Interviewer: A tyrosine on a helix of the bacterial protein YlqD marks the site we are discussing, with a second tyrosine on a nearby strand.

The target sequence is: MILCKKRERDIGLSLFLHPKRGASLKIIKKVPVKVVLTEKEREAQIKKWETRESDLEREVEQFHFERKKMEKKHGSLPSNIDDRLNKEIRKRKAEIEGIHYHMEQIQLLPEFYELTIDEVESVVEVLEGMKWQTVKEREIVIEDGHVKRVRDE

The starting minibinder is: SDEVEELEEELEELEEPEDEFRELLRSHLRKMKKIKKSPKFDDDDYREVQKMIDNFFGISGKRSKEYRRVIFKFFKSLVKLLEFFERMKRRR

Structure prediction before any mutation:
């Protein structure tokens, strides 16, 4: 119970309470970062995706410009270059479609839903006897720019 | 129950069978059926619904238009289930 007066000389007890022999391993665990979806946060999330969409639209226009520039300068576009440009354009357009779908999903989520927006890495020490679920359930929840909760269960 | 049957029909109508994705949808459908039959929608059920919502969030951007339609219907059904649970907890 109370660490009695013998604690300083009882090396055996110290080793028993803190077994340095027990296998331990430090792992890197990816921890989700979630944001509480207040109406202010919902608007911020939508604006973030709209900005990304706008950036992608500009990239697509740049590829169209490069295609026209090469065609004008060389008369025609080699098929390998054309295929590459088409691939890059399709990639961006597909991402734009996905962004539209994302924004529709955000609008459907209920207020105060904890939305995963990011992932960070944490060093976690895994000890013998530890509940595995405790390692798996780590998360960081942010509300209005502040850490609301850190789940360490 | 009518939503679950509709989702089953939508899943069967998919023309591009990617076995892993189809099985993922079936797994979620089975979990939805189990949760809807539960007489007590407890915190574990709530967490399971949240996990399913998170799994479907954003995944549609990688799929054909038909798959995106089915995924969105699953997503909407899960959100409705979550909202029902929230209303049950707020009763006075």
């Amino acid at each position: 119970m109370i660490l009695c007066k013998k604690r300083e000389r009882d090396i055996g007890l110290s080793l028993f309470l803190h077994p340095k022999r027990g296998a331990s391993l430090k792992i890197i665990k990816k921890v989700p970062v979630k944001v509480v979806l207040t109406e202010k946060e919902r608007e911020a999330q939508i604006k973030k995706w709209e900005t990304r969409e706008s950036d992608l639209e500009r990239e697509v226009e740049q590829f169209h410009f490069e295609r026209k520039k090469m065609e004008k300068k060389h008369g025609s576009l080699p098929s390998n270059i054309d295929d590459r440009l088409n691939k890059e354009i399709r990639k961006r357009k597909a991402e734009i479609e996905g962004i539209h779908y994302h924004m529709e999903q955000i609008q459907l989520l209920p207020e105060f839903y904890e939305l995963t927006i990011d992932e960070v890495e944490s060093v976690v020490e895994v000890l013998e006897g530890m509940k595995w679920q405790t390692v798996k359930e780590r998360e960081i929840v942010i509300e209005d720019g502040h850490v609301k909760r850190v789940r360490d269960e | 129950s009518d939503e679950v049957e509709e989702l089953e029909e939508e899943l069967e109508e998919l023309e591009e069978p990617e076995d892993e994705f189809r099985e993922l949808l079936r797994s979620h459908l089975r979990k939805m059926k189990k949760i809807k039959k539960s007489p007590k929608f407890d915190d574990d059920d709530y967490r399971e619904v949240q996990k399913m919502i998170d799994n479907f969030f954003g995944i549609s951007g990688k799929r054909s238009k038909e798959y995106r339609r089915v995924i969105f219907k699953f997503f909407k059904s899960l959100v409705k289930l979550l909202e029902f649970f929230e209303r049950m907890k707020r009763r006075r």

How do they meet?

Designer: The structures and outcomes here all come from computer predictions of the interface, not from measurements. The target's helical tyrosine, Y101, touches binder residues S60, R68 and F72. Its strand tyrosine, Y113, meets Q50, I53, D54 and L82. The binder has 92 residues, so higher numbers always belong to the target, and I'll say when a lower one does.

Interviewer: What do I53→M and D54→L do in the binder's third helix?

Designer: They make a poorer predicted binder. M53 still rests against Y113, but L54 cannot form the aspartate's hydrogen bond to it and only grazes Y113 and T116. That lost bond is a plausible cause, though the substitutions come together.

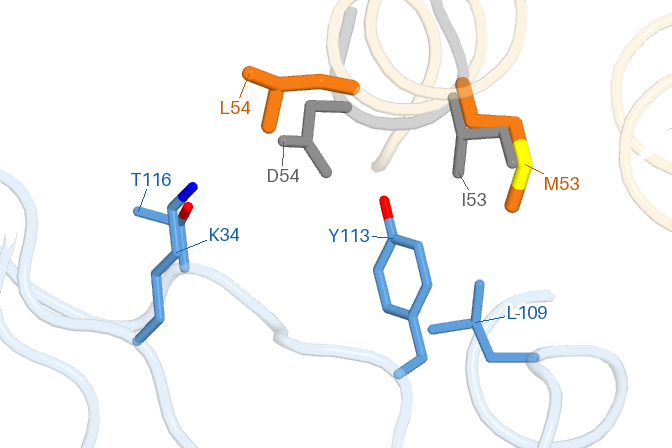
I53→M and D54→L near Y113 and T116, with old side chains gray, new ones orange and target residues blue. These views use one predicted model apiece and draw its polar contacts as dashes; the discussion ignores those that don't recur across predictions.

Interviewer: And D42→T, in a loop, with Q50→A in the third helix?

Designer: Predicted affinity is lower. Position 42 has no lasting target contact either way. The backbone hydrogen bond between Q50 and Y113 disappears, and the binder docks differently, so the effect may reach beyond one bond.

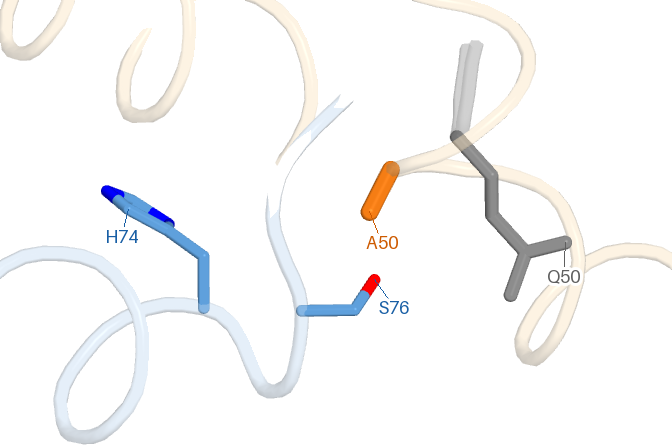
Q50→A near target residues H74 and S76, with the old binder overlaid on the new pose.

Interviewer: What about Q50→L with F72→Y, in the fourth helix?

Designer: The pair is predicted to be harmful. F72 lies against Y101, E104, Q105 and L108, but the variant sits differently, and neither new residue keeps a stable contact. Either substitution could be responsible.

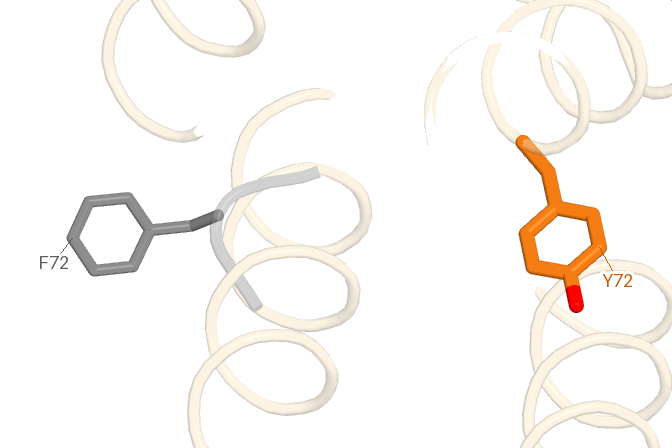
F72→Y, with the old binder overlaid on the new pose.

Interviewer: How do D54→N and F72→M fare?

Designer: This variant is a better predicted binder and becomes the template, the design that further substitutions build on. N54 keeps the hydrogen bond to Y113 without a negative charge. M72 still covers Y101, E104 and Q105, though it gives up L108 and a backbone hydrogen bond to Y101. Elsewhere, K76 gains a salt bridge with E104, and L82 reaches P110. A flexible methionine may let the helix settle, but the credit cannot be divided.

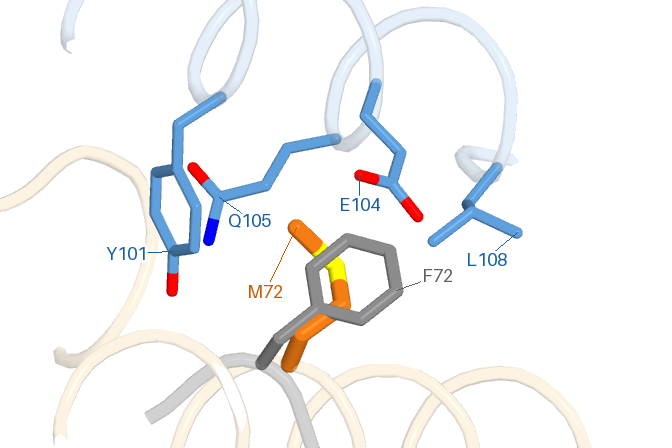
F72→M beside Y101, E104, Q105 and L108.

Interviewer: What follows from N54→Y with R68→H and L82→A, both in the fourth helix?

Designer: Predicted affinity is about the same, so the template stays. The binder shifts, and Y54 trades the Y113 hydrogen bond for packing against T116. H68 keeps Y101 but loses arginine's salt bridge with E97, while A82 leaves P110 and only brushes Y113. New contacts from Q50 to Y113 and F57 to H102 may compensate.

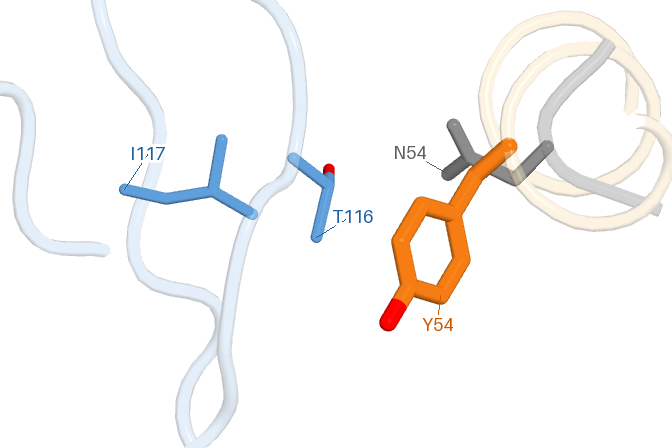
N54→Y near T116 and I117, with the old binder overlaid on the new pose.

Interviewer: Suppose G58→S in the third helix joins R68→E and F75→R in the fourth.

Designer: That is a far poorer predicted binder, with no reliable placement on the target. In the template, G58 has a backbone hydrogen bond to Q105, and F75 lies against Q105, L108 and L109. Putting a charge by those leucines, or a glutamate near E97, could be costly, though there are no new contacts to confirm it.

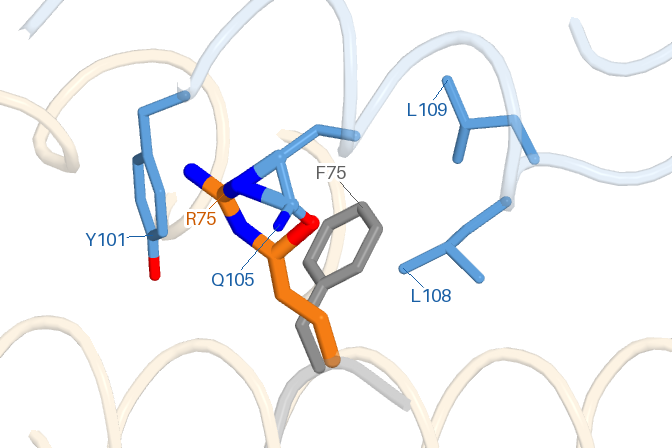
F75→R with Y101, Q105, L108 and L109.

Interviewer: And R68→V with V79→F, along the same helix?

Designer: Predicted affinity is far lower, and no dependable docking emerges. V79 only skims L108, L109 and P110, yet there may be too little room for a ring. Valine at 68 also cannot form the salt bridge and suits helices poorly.

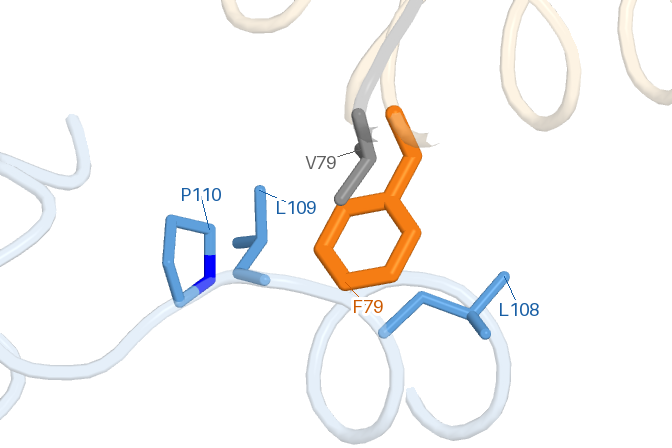
V79→F with L108, L109 and P110.

Interviewer: What happens with I59→R, at the end of the third helix, and R68→L?

Designer: They are predicted to be harmless, with no gain, and are not kept. Position 59 stays peripheral, brushing H102 instead of Y101. L68 retains the packing against Y101 without the E97 salt bridge, which suggests that the bridge is dispensable.

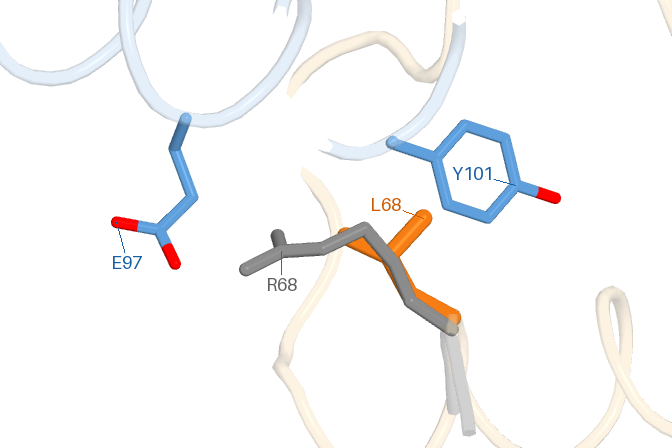
R68→L beside E97 and Y101.

Interviewer: How about F57→L and G58→Y in the third helix, plus M72→W?

Designer: The result is a poorer predicted binder. F57 spans H102, Q105, I106, L109 and L115, whereas the smaller leucine misses I106 and L109. Y58 adds contacts with the target's W49 and H102, and W72 reaches L108, while K76 loses its salt bridge. The added rings may not make up for a less filled hydrophobic patch.

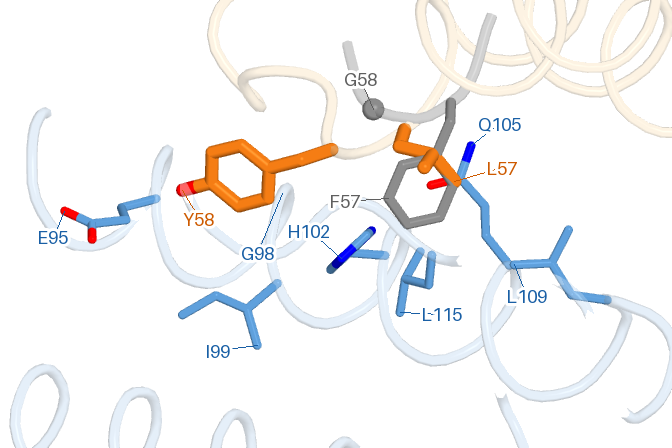
F57→L and G58→Y near H102, Q105, L109 and L115.

Interviewer: What about F56→Q in the third helix and I71→A in the fourth?

Designer: Together they are predicted to be helpful, and both enter the template. Q56 keeps the backbone hydrogen bond to Q105. A71 packs against Y101, which the larger isoleucine hardly touches, so trimming it may let the helix approach. R68 also gains packing against E97, though F57 loses L109.

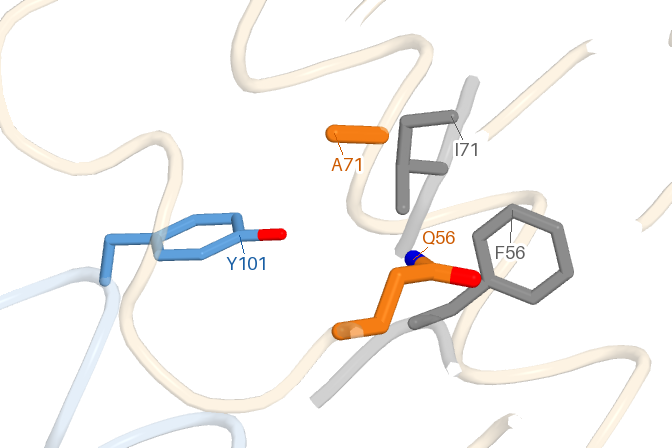
F56→Q and I71→A, shown with Y101.

Interviewer: In the loop between those helices, what do S60→T and G61→M do?

Designer: Predicted affinity is lower. S60 both hydrogen bonds to Y101 and packs against it, while T60 holds no lasting contact. M61 does lie against Y101, where glycine only skims the surface. Threonine's extra methyl group may disturb the loop's fit.

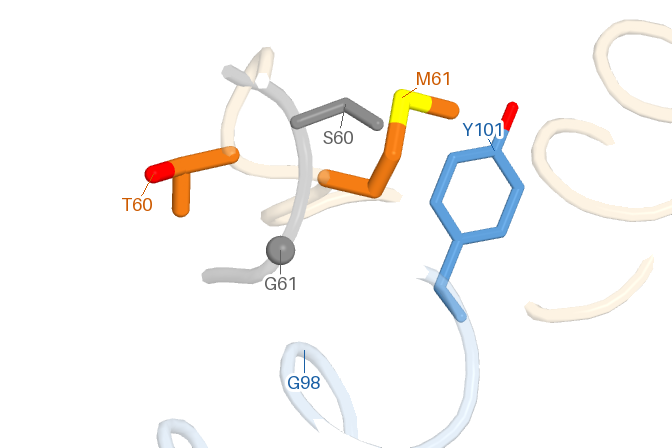
S60→T and G61→M near G98 and Y101.

Interviewer: And G61→M with G58→N and I59→N?

Designer: Predicted affinity is higher, and this becomes the template. N58 hydrogen bonds to the backbone of T116, replacing glycine's backbone bond to Q105, while position 59 has no stable contact before or after. M61 now nestles against the target's W49, G98 and H102, and S60 gains a hydrogen bond to Q105, although K76 loses its salt bridge. Methionine's value at 61 seems to depend on its neighbours.

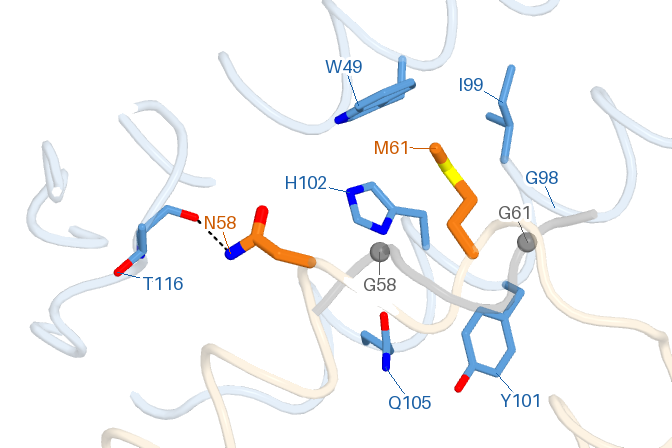
G61→M and G58→N near target residues W49, G98, H102 and T116.

Interviewer: What comes of F57→R, R68→E and V79→N?

Designer: They are predicted to be very harmful, leaving no trustworthy bound arrangement. Arginine brings a charge to where F57 meets I106 and L115, glutamate may repel E97, and asparagine puts a polar group near L108 and L109. Any of these could contribute.

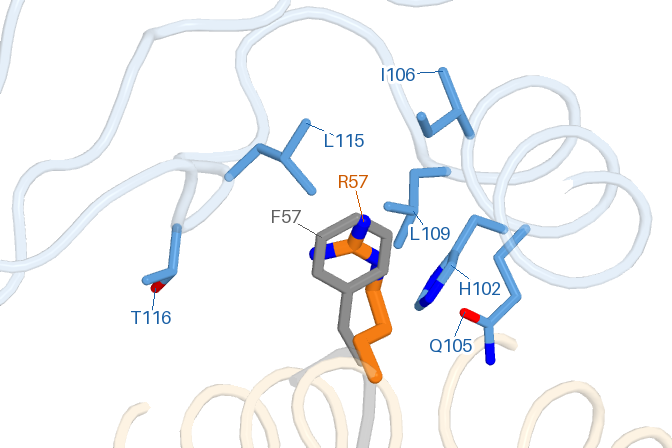
F57→R with H102, Q105, I106 and L115.

Interviewer: How do N58→T and A71→F compare with the template?

Designer: They give a poorer predicted binder. T58 touches T116 but lacks asparagine's hydrogen bond to its backbone. F71 packs against Y101, which A71 only grazes in this template. Meanwhile S60 loses its bond to Y101 and gains one to H102, and M61 leaves the target's W49, so a displaced loop may share the blame.

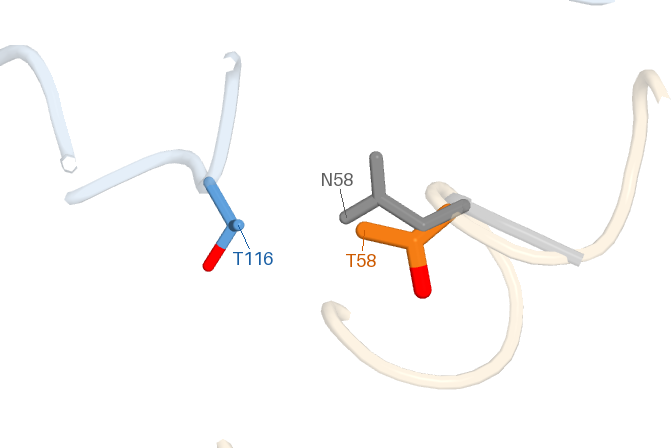
N58→T beside T116.

Interviewer: And Q50→K, I53→A and Q56→S, all in the third helix?

Designer: This combination is predicted to be harmful. The local contacts don't explain it, since 50 and 53 still meet Y113 and 56 still brushes Q105. Farther away, M72 loses Q105 and L82 loses P110, while M61 gains I99.

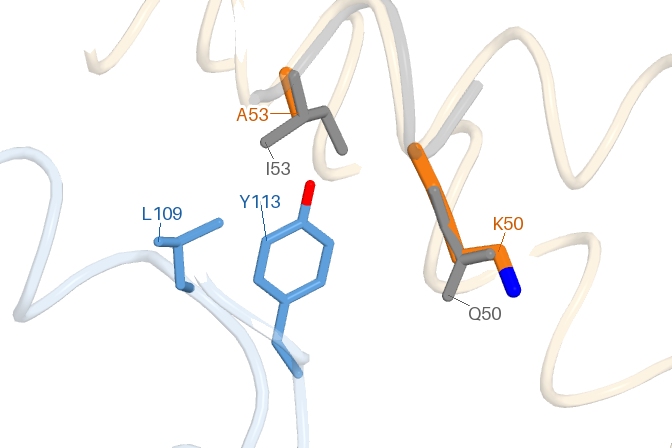
I53→A and Q50→K near L109 and Y113.

Interviewer: Which design comes out best overall?

Designer: The template carrying D54→N, F56→Q, G58→N, I59→N, G61→M, I71→A and F72→M. It is a far better predicted binder than the start, with a confidently modelled interface.

Its sequence is: SDEVEELEEELEELEEPEDEFRELLRSHLRKMKKIKKSPKFDDDDYREVQKMINNQFNNSMKRSKEYRRVAMKFFKSLVKLLEFFERMKRRR

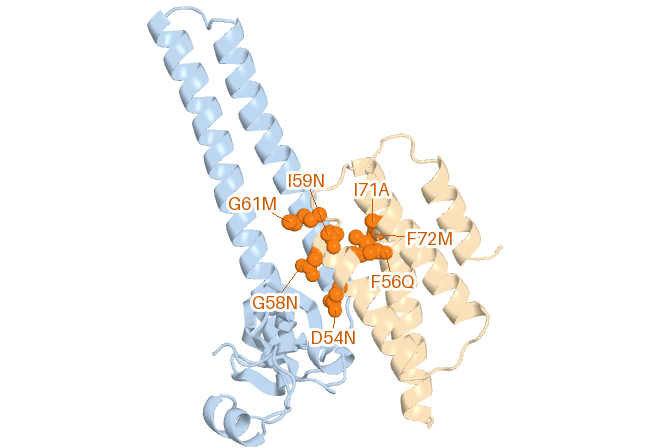
The final complex, with the target pale blue, the binder pale orange and side chains that differ from the start as orange spheres.

Interviewer: So what does this target want from a binder?

Designer: The predictions favor hydrophobic packing edged with neutral hydrogen bonding groups. F57 covers H102, Q105, I106 and L115, F75 covers L108 and L109, and I53 and L82 lie against Y113. Flexible methionines suit 72, beside Y101, and, with suitable neighbours, 61, beside the target's W49. Asparagines at 54 and 58 bond to the strand from Y113 to T116, while serine at 60 bonds to Y101 and Q105. A small residue seems to suit 71, and contact with Y101 appears to matter more at 68 than a positive charge.

They disfavor variants with charges at 57 or 75, glutamate or valine at 68, a ring or an amide at 79, threonine at 58 or 60, or replacements for Q50. Because the substitutions come in groups, each of these preferences remains an inference.